The target is a bacterial DUF4911 domain-containing protein, with the sequence: MQITYLRIARAKIAWFKFILEGYDGLCILSTVDRDKGLVSVTYHPSSTAELFALLAALSPDLSPYWAPGAGTDV

The starting binder is a nanobody, numbered sequentially along its chain: QVQLQESGGGSVQAGGSLRLSCVASGSISSERYDDWYRQAPGKQRELVAGIVAKGRTMYGDFVKGRFTISRDNAKNTVYLQMDSLKPEDTAVYYCAALILYSSRSYGRYWGHGTQVTVSS

Every structure and effect described here comes from computational prediction, and none has been measured.

Would Y to L at position 33, in CDR1, strengthen the binder's grip on the target?

No, predicted binding stays roughly where it was, and the starting design remains the parent. Binder Y33 hydrogen-bonds to target W15 and rests against W15, F18 and I19. Leucine keeps F18 and I19 but lets go of W15, and the hydrogen bonds from binder D35 to target W15 and binder Y37 to target K12 also disappear. These polar contacts apparently contribute little at this stage.

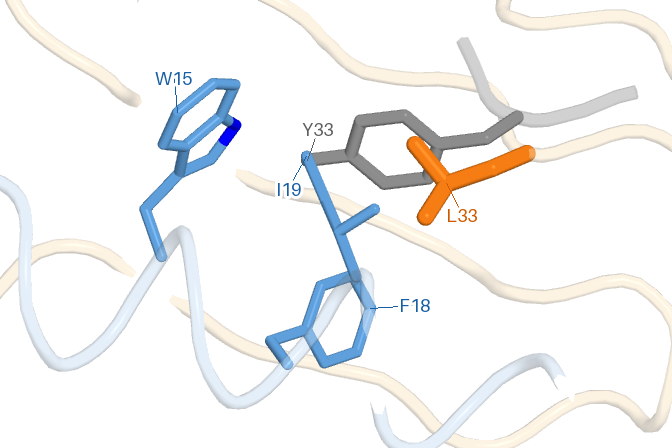
Y to L at binder position 33, with the old side chain in gray, the new one in orange, and target W15, F18 and I19 in blue. Throughout, dashed lines are the polar contacts of just the one model drawn; the text follows the consensus of the predictions, so the two can differ.

Does R to L at position 56, in CDR2, sacrifice binding strength?

Yes, predicted strength falls, so the parent keeps R56. The arginine lies against target F18, whereas the mutant cannot be placed on the target with confidence. Leucine might seem a natural partner for an aromatic ring, but arginine's reach or charge may matter more here.

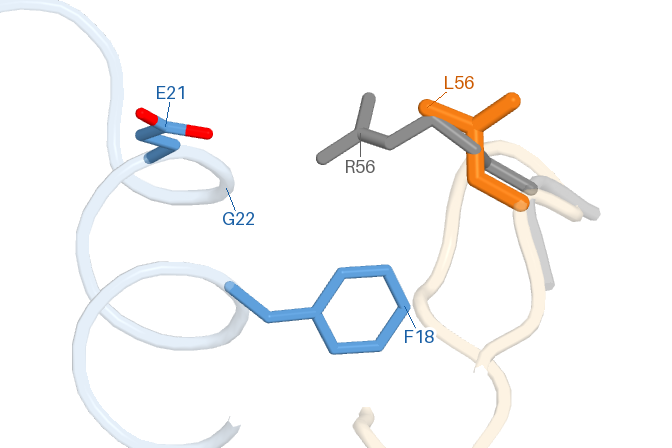
R to L at binder position 56, with target F18, E21 and G22.

How would L to F at position 98, in CDR3, change the binder's engagement with the target?

It weakens the modelled engagement, and L98 stays. The leucine nestles against L54 and L58 on a target helix. No reliable arrangement emerges for the mutant, but since phenylalanine is also hydrophobic, its larger, flatter shape is the likelier problem.

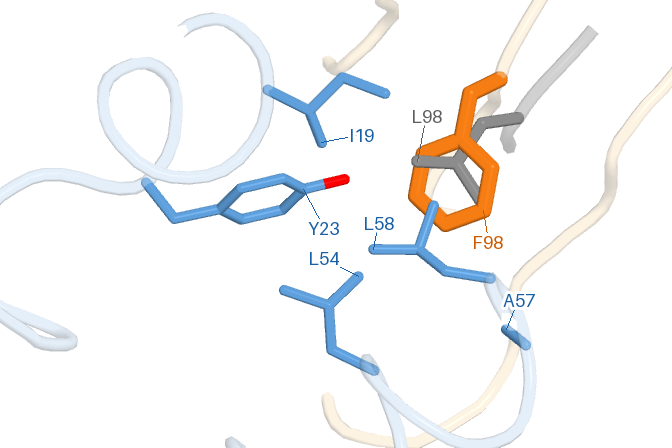
L to F at binder position 98, with target I19, Y23, L54, A57 and L58.

Could you help me understand how R to Y at position 108, in CDR3, affects recognition of the target?

Recognition is predicted to suffer, so the substitution is dropped. Binder R108 forms a salt bridge with target D61, which a neutral tyrosine cannot reproduce. That loss is a plausible cause, although the mutant's placement is too uncertain to show it.

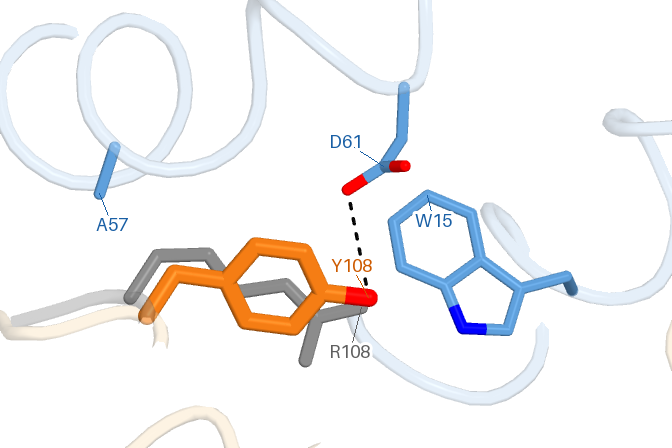
R to Y at binder position 108, with target W15, A57 and D61.

Is the mutant with E to L at position 31, in CDR1, likely to gain or lose affinity?

It is predicted to gain affinity, and it becomes the parent. Neither the glutamate nor the leucine makes a steady contact with the target, so the contacts do not explain the gain. An indirect effect on the loop's shape or the binder's charge is possible.

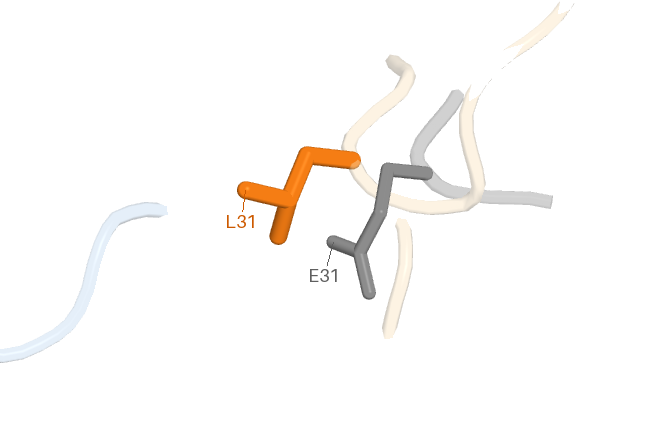
E to L at binder position 31, with no target residue near enough to be drawn.

Would T to W at position 57, in CDR2, tighten the binder's grip?

No, the predicted grip is far weaker, and T57 is retained. The threonine only grazes target F18, and the mutant has no dependable binding geometry. Its binder neighbours R56 and M58 both lean on F18 in the starting design, so a bulky tryptophan between them may disturb that stretch.

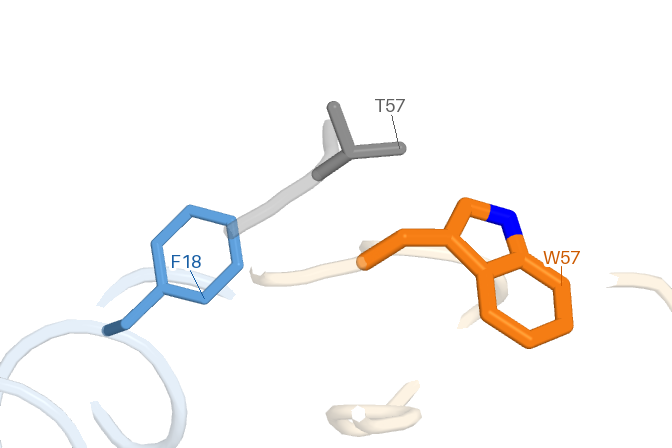
T to W at binder position 57, with target F18.

Does R to Y at position 108 sacrifice binding strength now that the parent carries L31?

Yes, a great deal of predicted strength is lost, and R108 stays. The arginine still pairs with target D61 in this parent, and the tyrosine mutant again finds no convincing position. A loss in both backgrounds supports the idea that this charge pair matters.

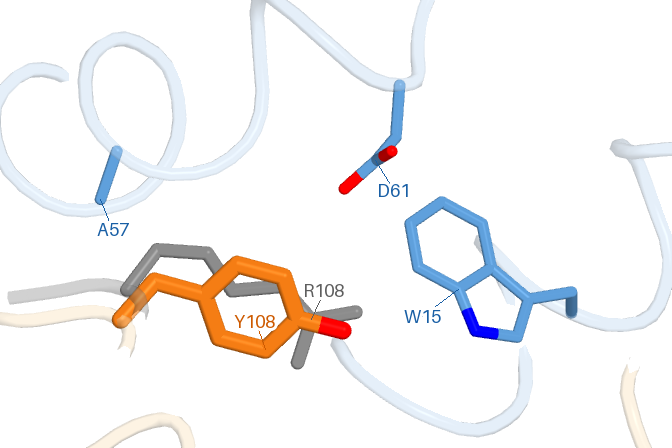
R to Y at binder position 108 in the L31 parent, with target W15, A57 and D61.

How would Y to F at position 106, in CDR3, alter engagement with the target?

It strengthens the computed engagement, and F106 is carried forward. Both rings sit against target Y23, E50, A53 and L54. Removing the hydroxyl gives up a hydrogen bond to E50, while binder L98 and L100 each gain contact with target Y23. This largely nonpolar patch seems to reward closer hydrophobic packing more than that bond.

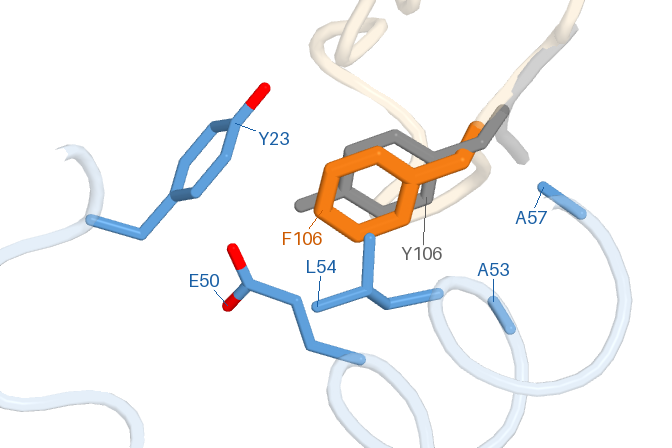
Y to F at binder position 106, with target Y23, E50, A53, L54 and A57.

What does L to R at position 98 do to the binder's recognition of the target?

Predicted recognition suffers badly, and the parent is unchanged. Binder L98 now touches target Y23 as well as L54 and L58. The mutant yields no trustworthy complex, but burying a long, charged side chain among these residues would probably be costly.

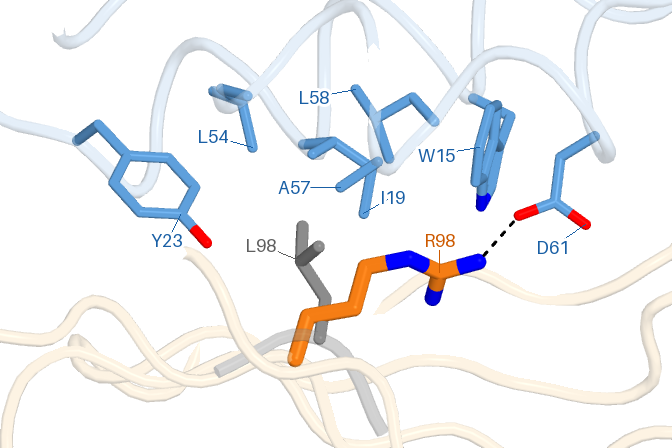
L to R at binder position 98, with target W15, I19, Y23, L54, A57, L58 and D61.

Is affinity likely to rise or fall with L to P at position 98?

It is expected to fall sharply, so leucine is kept. Where this mutant would sit is unclear. Proline probably cannot reach across target Y23, L54 and L58 as leucine does, and it also constrains the backbone and lacks an amide hydrogen. Together with phenylalanine and arginine, it suggests that both shape and nonpolar character count here.

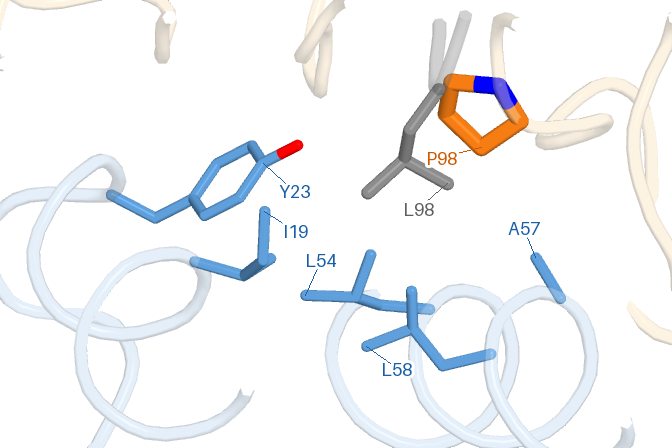
L to P at binder position 98, with target I19, Y23, L54, A57 and L58.

Would V to N at position 52, in CDR2, strengthen the binder's hold?

Yes, it strengthens predicted binding, and this mutant becomes the parent. Valine simply rests on target F18. Asparagine keeps that contact, hydrogen-bonds to the F18 backbone and reaches target G22, where the lack of a side chain likely leaves the helix backbone accessible. Binder A53 also gains contact with target G22 and Y23, and binder K54 with G22. These gains apparently outweigh losing the salt bridge from binder R56 to target E21 and the contacts of binder M58 with target A14 and binder L98 with target Y23.

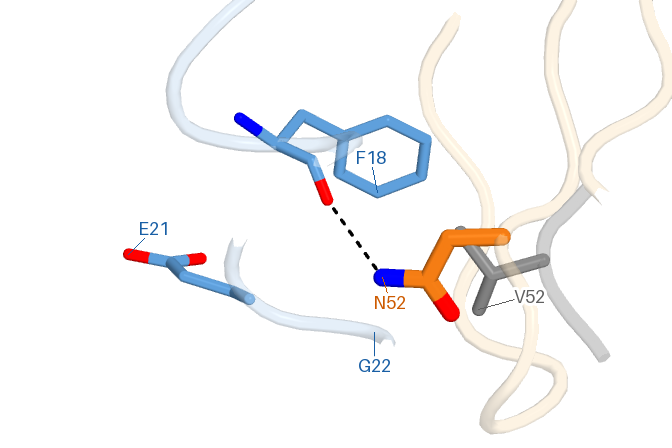
V to N at binder position 52, with target F18, E21 and G22.

Does S to G at position 105, in CDR3, cost any binding strength?

No, predicted strength is about the same, and with no clear gain the parent keeps S105. Serine and glycine alike only brush target A53, which suggests that the serine side chain does little for the interface.

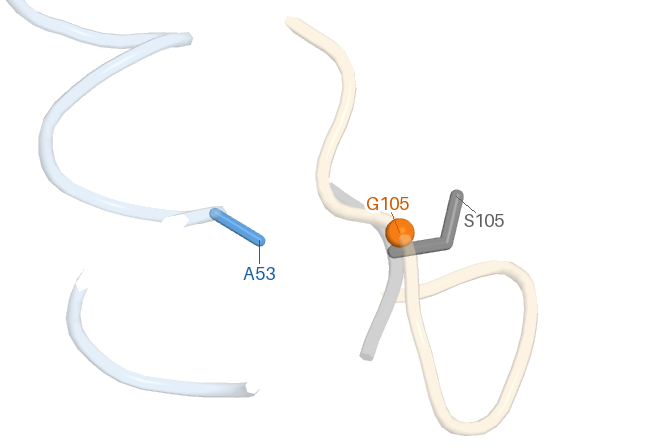
S to G at binder position 105, with target A53.

How would A to L at position 53, in CDR2, change the binder's engagement?

It greatly weakens the modelled engagement, so binder A53 stays. Leucine touches target G22 and Y23 just as alanine does, and binder L100 picks up contact with Y23. However, binder N52 loses both its hydrogen bond to the target F18 backbone and its contact with G22. The larger side chain may prop its neighbour away from the helix.

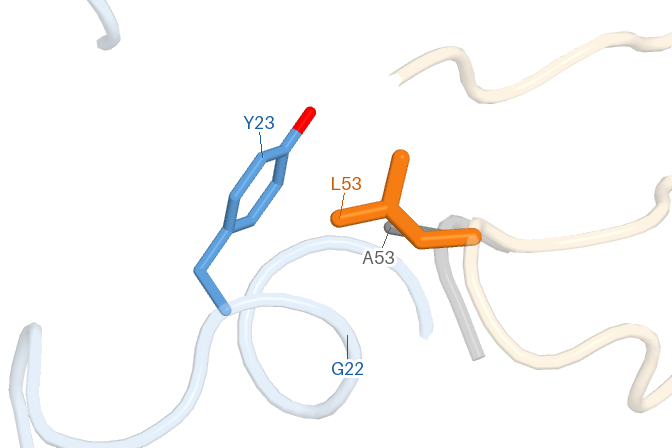
A to L at binder position 53, with target G22 and Y23.

Can you explain the effect of G to T at position 50, in CDR2, on recognition?

Recognition is predicted to suffer severely, and G50 is retained. Glycine scarcely meets target F18, while threonine presses against both W15 and F18. Binder Y33 loses its contacts with those two residues, including the hydrogen bond to W15, and touches target Y23 instead. Binder Y37 gains a hydrogen bond to target K12, evidently too little to compensate. Glycine seems to leave room for the aromatic rings to pack together.

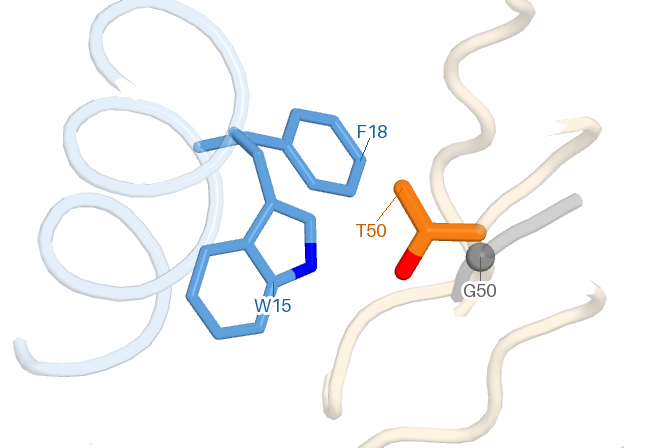
G to T at binder position 50, with target W15 and F18.

Is the mutant with N to Q at position 52 likely to gain or lose affinity?

It is expected to gain affinity, and it becomes the parent. Glutamine preserves the hydrogen bond to the target F18 backbone and the contacts with F18 and G22. Elsewhere, binder Y33 gains packing and a backbone hydrogen bond with target Y23, and binder Y37 hydrogen-bonds to target W15. In exchange, Y33 stops packing against W15, and binder A53 leaves target G22 and Y23. The longer amide may hold the same anchor while letting the binder settle differently.

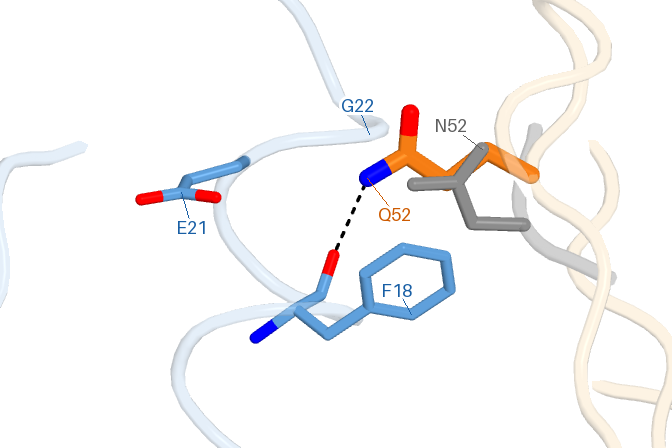
N to Q at binder position 52, with target F18, E21 and G22.

Would R to I at position 104, in CDR3, improve the binder's grip?

No, it weakens the predicted grip, and R104 stays. In this parent, the arginine hydrogen-bonds to the backbone of target S46 and lies along target E50, forming a salt bridge with it. Isoleucine offers only a nonpolar contact with target A49. Binder Y33 and L98 also lose their backbone hydrogen bonds with target Y23, and Y33 its packing there, so the cost may extend beyond this position.

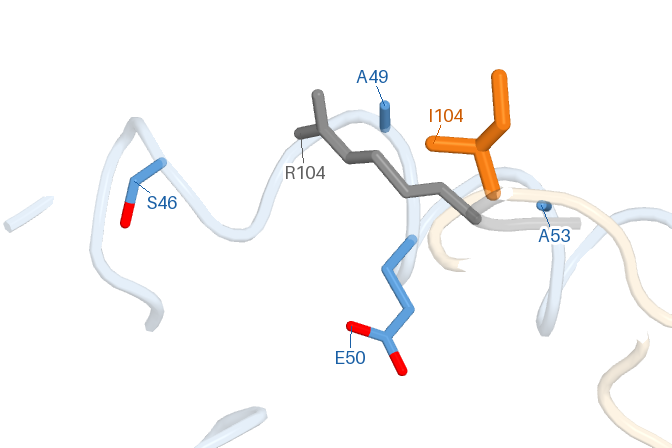
R to I at binder position 104, with target S46, A49, E50 and A53.

Does R to Y at position 104 sacrifice binding strength?

Yes, computed strength drops, and the parent stands. Tyrosine merely skims target A49, E50 and A53, replacing neither the salt bridge to E50 nor the hydrogen bond to S46. As with isoleucine, the result suggests that this site prefers a long, positively charged hydrogen-bond donor.

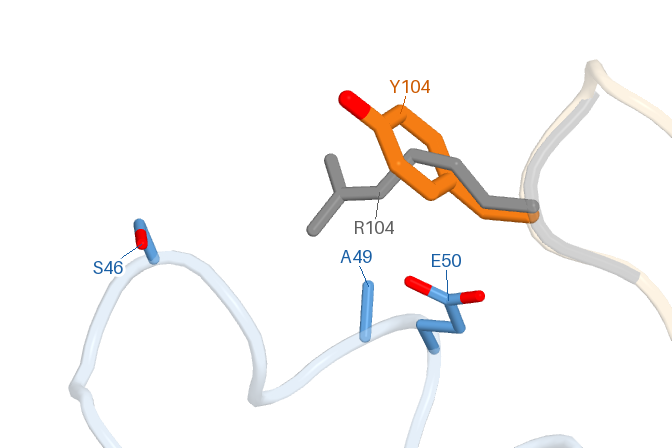
R to Y at binder position 104, with target S46, A49 and E50.

Which design comes out best overall?

It carries E to L at position 31, V to Q at position 52 (by way of N) and Y to F at position 106. It is predicted to bind far better than the starting design, and its interface is modelled with confidence.

Its sequence is: QVQLQESGGGSVQAGGSLRLSCVASGSISSLRYDDWYRQAPGKQRELVAGIQAKGRTMYGDFVKGRFTISRDNAKNTVYLQMDSLKPEDTAVYYCAALILYSSRSFGRYWGHGTQVTVSS

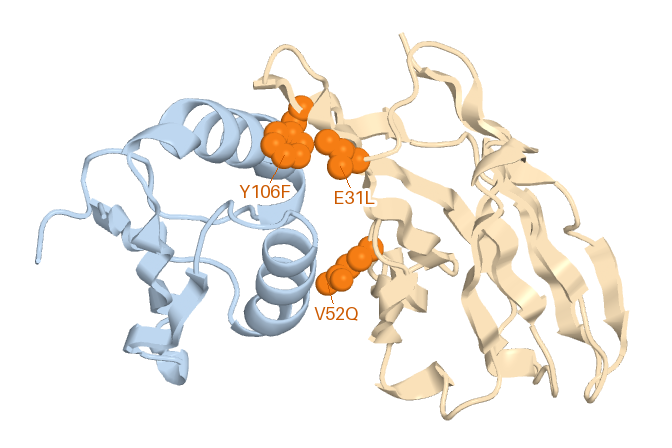
The whole final complex, with the target in pale blue, the binder in pale orange, and the side chains that differ from the start as orange spheres.

What does this target want from a binder?

The predictions favor a hydrophobic centre with polar anchors around it. Binder Y33, L47, R56 and M58 together cover target W15, F18 and I19, with binder Y33 and Y37 hydrogen-bonding to W15. Binder L98, L100 and F106 cover the patch around target Y23, L54 and L58. Leucine fares best among the residues tried at 98, and phenylalanine does better than tyrosine at 106.

Around that centre, they favor an amide at binder position 52, preferably glutamine, to reach the target F18 backbone. They also favor arginines at 56, 104 and 108, which pair with target E21, E50 and D61 respectively, while binder K54 pairs with target D24. Leucine is preferred to glutamate at binder position 31, for reasons the contacts do not reveal.

The predictions argue against trading those arginines for the hydrophobic or aromatic residues tried, putting charge, proline or an aromatic ring at 98, and enlarging binder G50, A53 or T57. At those small positions, leaving room for the neighbours appears to be worth more than adding bulk.